# A minibinder against a Betaproteobacteria thioesterase

The surface covered by the binder lay along an exposed β-strand of a thioesterase from Betaproteobacteria. It also took in part of a nearby helix, the target's N-terminal loop and a few side chains from neighbouring strands. The binder was an 81-residue miniprotein of helices and strands. Both the complexes and the binding outcomes described here were computed, not measured.

Target sequence: MPRLKLNMPDGVDFQTRLTVRVTDLNYGGHLGNQALLGLLHEARLQFLRALGFDELGTADRPGLIQADAQVAFRSEAFAGDDLTIKLTACDVERTHFDLYYEVRTDERLVAQAKTNLAFFDYSKRKTTAVPDAFLAALDLQRMKK

Starting binder sequence: MNYTAEEQAILDRARARAAERLAELGLEHMEENMSFSYDAQSRNLFAIYDNGDMLLLQFNLFEDISLEDIVDKIIEIFAEA

In the starting design, the binder's third strand paired with the target strand, with backbone hydrogen bonds joining binder M54, L56, Q58 and N60 to target F73, V71, A69 and A67, respectively. Each trial edited the current lead, the best binder up to that point, and was compared with it.

## Trial 1: F62L

F62L left predicted binding about the same. In the loop after the binder's third strand, F62 had rested against target I65, A67, F120 and T127. The smaller leucine made no lasting contact, and binder N60 lost touch with target I65. The contacts did not explain why these losses cost so little. The starting design remained the current lead.

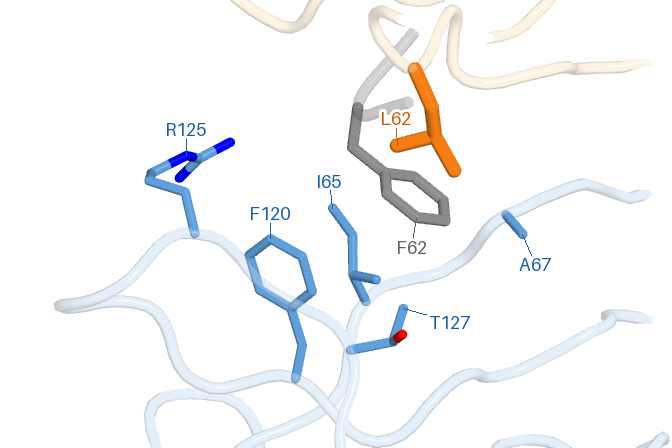
F62L near target I65, A67, F120 and T127, with the old side chain in gray, the new one in orange and target residues in blue. In every panel, a dashed line is a polar contact in that particular model; some don't hold up in repeat predictions, and the text doesn't count them.

## Trial 2: Q8R, M54F and L55M

With Q8R, M54F and L55M, the design was predicted to bind more weakly. Position 8, in the binder's first helix, had no stable target contact before or after. On the third strand, F54 kept methionine's contacts with target N33 and F73, while M55 lay against target L4 as leucine had. These unchanged partners offered no explanation for the decline, and the edits were dropped.

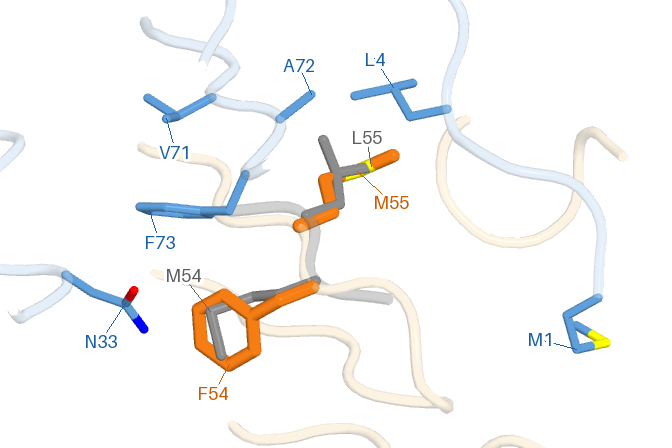
M54F and L55M beside target L4, N33 and F73.

## Trial 3: F59L

F59L was expected to make a much weaker binder. F59, on the third strand, had packed against target D68, and with leucine there the binder could not be placed reliably on the target. Leucine is also hydrophobic, so the ring's size or flat shape may have mattered, perhaps in supporting the strand. F59 stayed.

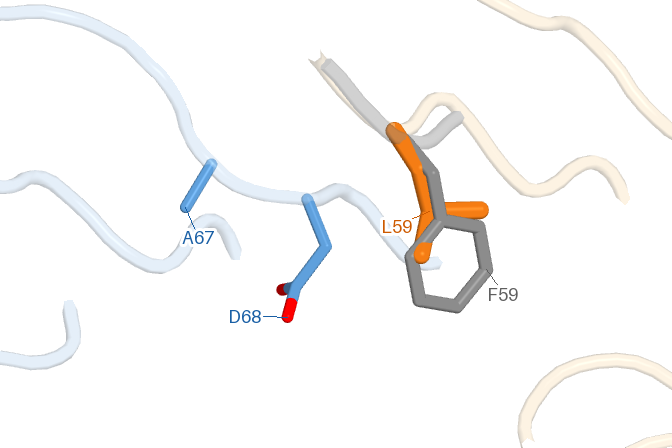
F59L beside target A67 and D68.

## Trial 4: L55R and L57F

Together, L55R and L57F were predicted to bind worse than the current lead. On the third strand, L55 had touched only target L4. Arginine also reached target Q70, V71 and A72, and hydrogen-bonded to Q70 and the L4 backbone. F57 kept leucine's contact with target Q70. Partly burying a charge or fitting a larger ring may have cost more than the new contacts returned. Neither edit was kept.

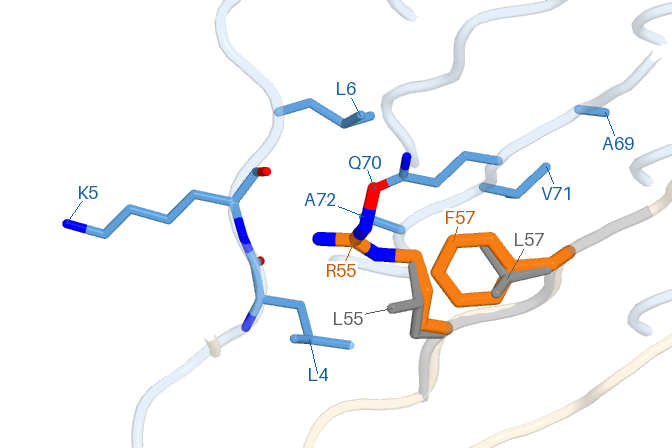
L55R and L57F with target L4, Q70, V71 and A72.

## Trial 5: Y49L, D53W and F59K

The combination of Y49L, D53W and F59K was expected to hurt binding severely. Y49, on the second strand, had packed against target M1, which the binder's loop residue D53 only grazed, and F59 had met target D68. The variant had no dependable placement and was discarded. Replacing the ring at 59 with a charge was a plausible cause, though this trial could not separate the edits.

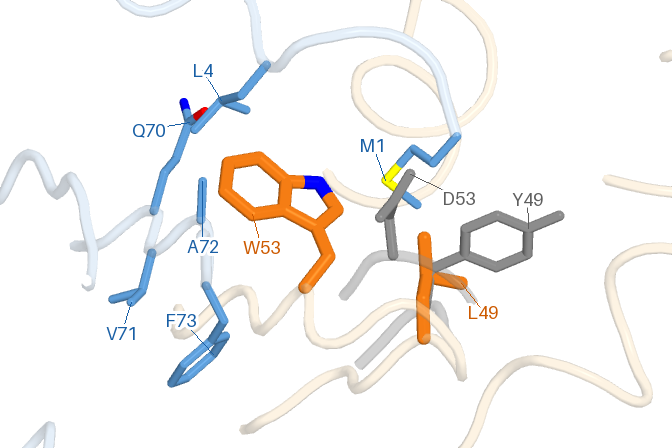
D53W and Y49L, with the variant overlaid on the earlier design's pose, near target M1, L4 and F73.

## Trial 6: N44E, D53H and L57E

A design carrying N44E, D53H and L57E was predicted to bind far more weakly. In the current lead, second-strand N44 had no persistent target contact, D53 brushed target M1, and L57 lay against target Q70. The new complex was too uncertain for its contacts to be read. Adding negative charges to the second and third strands may have unsettled the binder's sheet. None of the edits went forward.

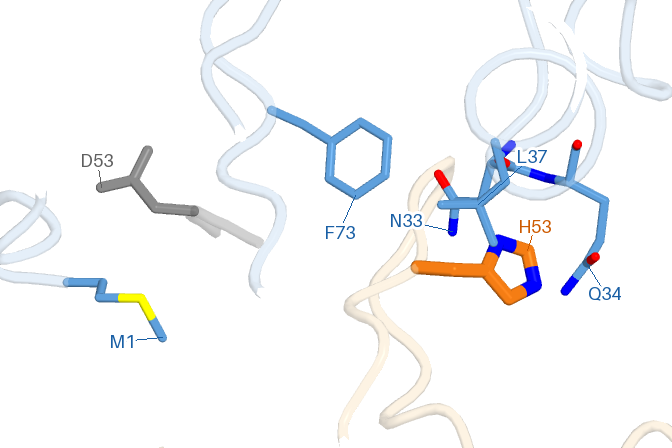
D53H, with the variant overlaid on the earlier design's pose, near target M1, N33 and F73.

## Trial 7: L56Q, F59L and F62V

L56Q, F59L and F62V gave a design expected to be a far weaker binder. L56 had filled a hydrophobic spot between target L37 and F73, where polar glutamine seemed a poor match. The other edits shrank the side chains facing target D68 and the patch around target F120. No trustworthy complex emerged, but F59L alone had already had that effect, so the cost of its companions was unknown. All were set aside.

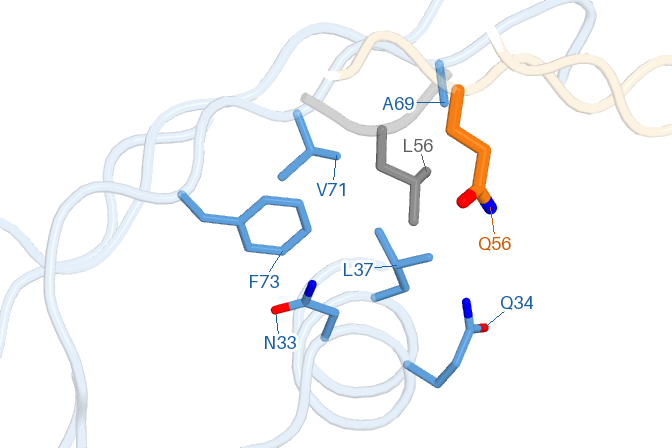
L56Q among target L37, V71 and F73.

## Trial 8: F46P and N51L

With F46P and N51L, the binder was predicted to bind much worse. F46, on the second strand, had lightly touched target L37, and the loop residue N51 had rested on target M1. The variant found no convincing position on the target. Proline lacks the backbone amide hydrogen used in strand pairing, so it may have disrupted the binder's sheet, although it was not tested alone. The current lead was unchanged.

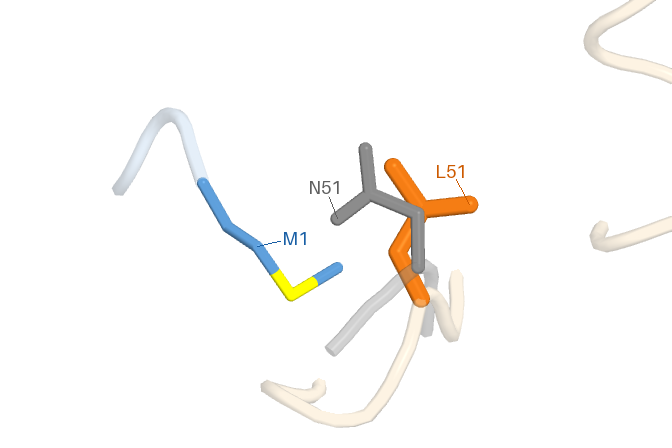
N51L beside target M1.

## Trial 9: F59K

On its own, F59K was expected to hurt binding greatly. Lysine might seem a natural partner for target D68, against which F59 had packed, yet the binder could no longer be positioned with confidence. Since leucine had also fared badly, the likeliest reading was that this site depended on the ring's bulk and shape. F59 was retained.

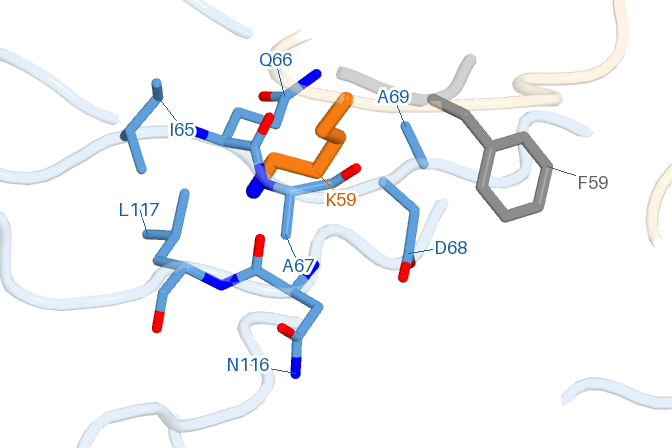
F59K, with the variant overlaid on the earlier design's pose, near target Q66, A67 and D68.

## Trial 10: L55Y and E63M

The design with L55Y and E63M was predicted to bind more tightly. Y55 kept leucine's contact with target L4 and added target A72. In the loop after the third strand, E63 had only skimmed target T127, whereas methionine packed against target A67, a suitably nonpolar partner.

Other contacts shifted too. Binder I77 gained target L4, F62 exchanged target A67 for R125, and N60 lost target I65. Binder Q58 gained target A69 but lost its hydrogen bond to the backbone of target Q66. Both edits entered the current lead.

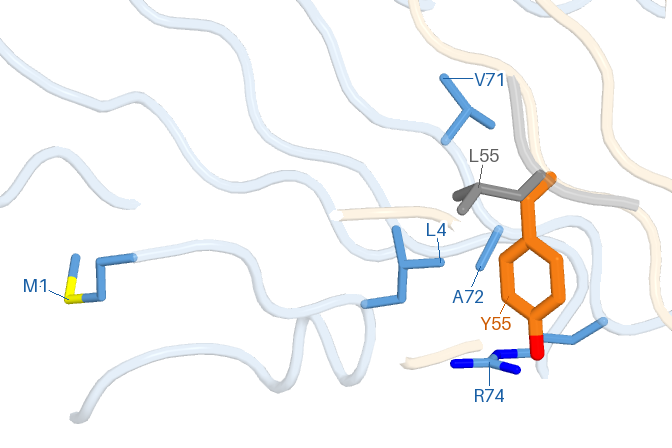
L55Y near target L4, V71 and A72.

## Trial 11: Y55L

The reversal Y55L made no appreciable difference to predicted binding. Leucine held target L4 but lost A72, and binder I77 no longer met target L4. Meanwhile, binder D53 formed a salt bridge with target R3, and Q58 and N60 recovered the contacts lost in trial 10. Because this variant differed from the start only by E63M, it suggested that methionine had supplied most of the earlier gain. The current lead kept Y55.

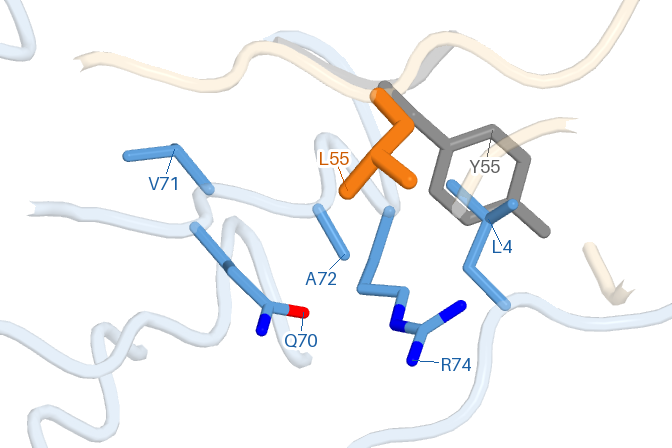
Y55L near target L4, Q70 and A72.

## Trial 12: D64F

D64F was expected to help binding. The aspartate, in the loop next to M63, had made no consistent target contact. Phenylalanine packed against target D68, and binder M63 now reached target I65, although Q58 lost target A69. The benefit may have come from the added packing, from removing a negative charge near target D68, or from both. The edit was carried forward.

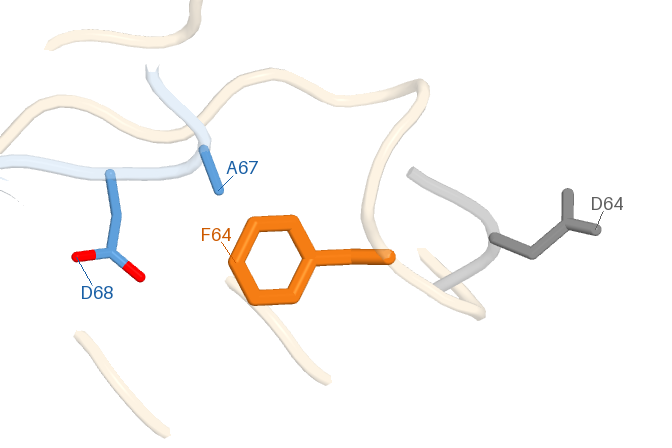
D64F, with the old binder overlaid on the new pose, beside target A67 and D68.

## Trial 13: E80K

With E80K, the design was predicted to bind better. E80, in the binder's third helix, had only marginal contact with target P2, R3 and L4, and lysine likewise just grazed P2 and R3. These contacts did not account for the improvement, particularly with a positive charge placed near a target arginine. K80 joined the current lead.

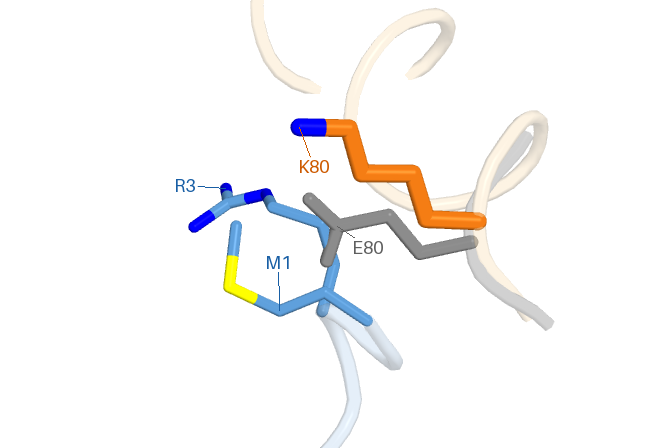
E80K near target M1 and R3.

## Trial 14: L56M

The L56M variant was predicted to bind about as well as the current lead. Methionine preserved the packing against target L37 and F73 and the backbone hydrogen bond with target V71, and it also reached target N33. Binder F46 and Q58 picked up target L37 and A69, respectively. The site seemed to accept either hydrophobic side chain, and the extra contacts brought no clear advantage. L56 stayed.

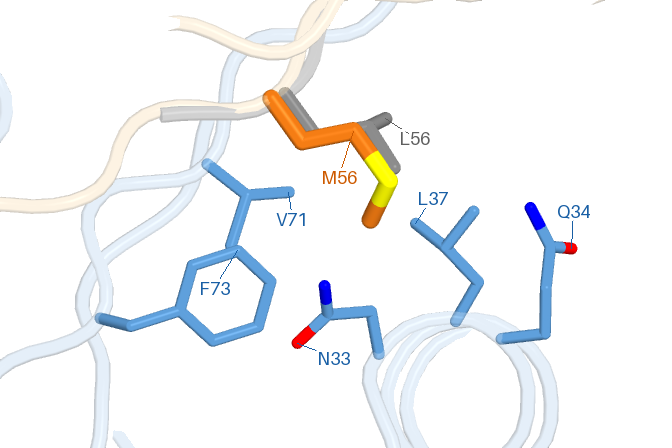
L56M among target N33, L37, V71 and F73.

## Trial 15: M34I, M63D and S66L

M34I, M63D and S66L together were expected to produce a much weaker binder. Position 34, on the first strand, and position 66, in a loop, had no stable target contact in either form. M63 had nestled against target I65, A67 and T127, but aspartate kept none of these, and binder F64 lost target D68. A short, charged side chain probably suited this largely nonpolar patch poorly, though the other edits could also have affected the fold. The variant was dropped.

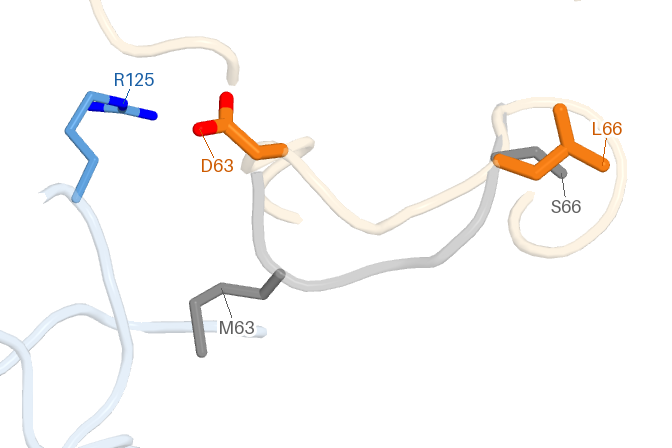
M63D and S66L, with the old binder overlaid on the new pose, shown with target R125.

## Trial 16: A23E, I48Y and M54R

A design with A23E, I48Y and M54R was expected to be a stronger binder. On the second strand, I48 had scarcely reached target N33, whereas tyrosine packed against it and hydrogen-bonded to target Q34. R54 retained methionine's backbone pairing and packing with target F73 and added a salt bridge to target E76. Position 23, in the first helix, made no lasting target contact either way.

Binder F46 also settled against target L37, and Q58 against target Q66 and A69. The polar interactions of Y48 and R54 plausibly contributed, but no edit was isolated. All three were adopted.

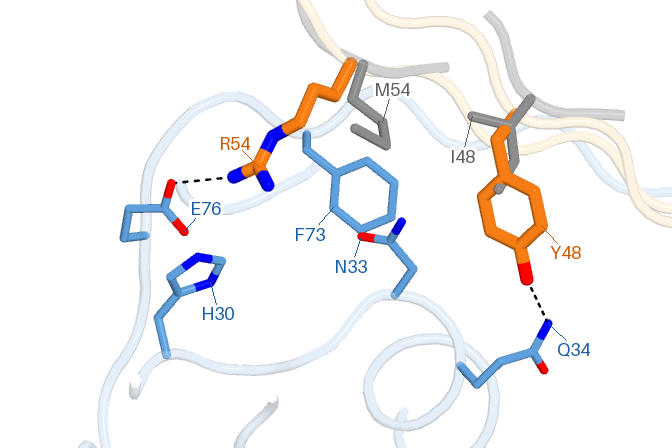
M54R and I48Y with target N33, Q34, F73 and E76.

## Trial 17: N60E and I77F

With N60E and I77F, the design was predicted to bind far worse. On the third strand, E60 kept asparagine's backbone pairing and packing with target A67 and added target I65. In the third helix, F77 kept target L4 and added Q70. Binder Q58 traded its packing on target A69 for a hydrogen bond to that residue's backbone. The contacts did not explain so large a loss, though a charge near target I65 or crowding by the new ring were possibilities. Neither edit was kept.

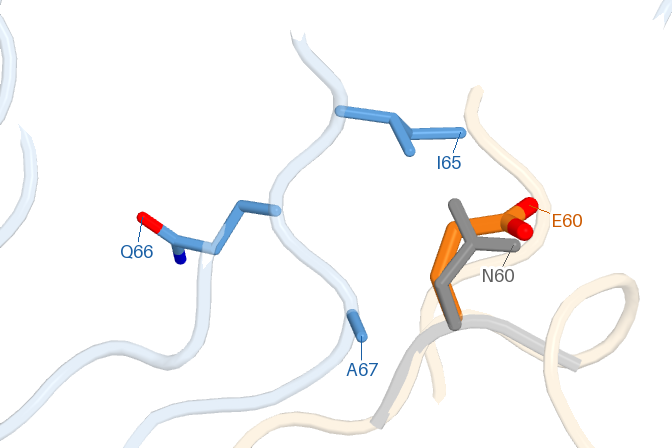
N60E beside target I65, Q66 and A67.

## The final design

The best design came from trial 16 and carried A23E, I48Y, M54R, L55Y, E63M, D64F and E80K. It was predicted to bind far more tightly than the starting design, and its interface was modelled with confidence.

Final binder sequence: MNYTAEEQAILDRARARAAERLEELGLEHMEENMSFSYDAQSRNLFAYYDNGDRYLLQFNLFMFISLEDIVDKIIEIFAKA

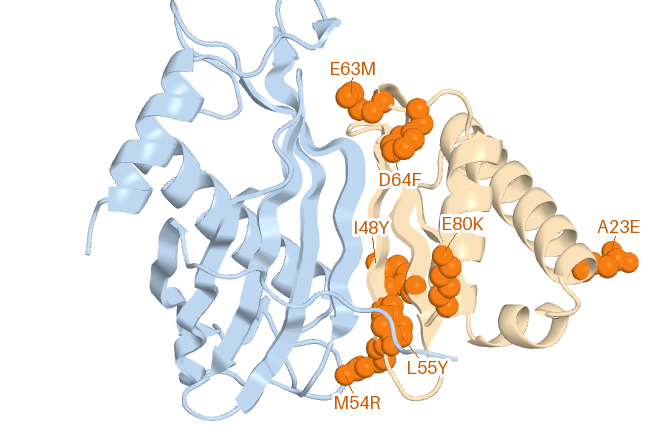
The whole final complex, with the target in pale blue, the binder in pale orange and the side chains that differ from the start as orange spheres.

## What the predictions favored

The predictions favored a binder strand paired with the target's backbone from A67 to F73, through binder positions 54, 56, 58 and 60. Along it, the clearest preference was for phenylalanine at 59. Position 56 accepted leucine or methionine against target L37 and F73, and position 55 accepted leucine or tyrosine against target L4.

In the following loop, hydrophobic side chains were preferred to acidic ones, with methionine at 63 against target I65 and A67 and phenylalanine at 64 against target A67 and D68. Position 62 tolerated leucine in place of phenylalanine. At the strand's other end, the best design offered polar partners: binder Y48 for target Q34, R54 for target E76 and D53 for target R3. Lysine was favored over glutamate at 80, for no evident reason.

The predictions argued most directly against replacing F59 with leucine or lysine. With less certainty, because the edits came in groups, they also disfavored proline in the second strand, acidic side chains at 57, 60 and 63, arginine at 55 and phenylalanine at 57 or 77, even where such changes added contacts.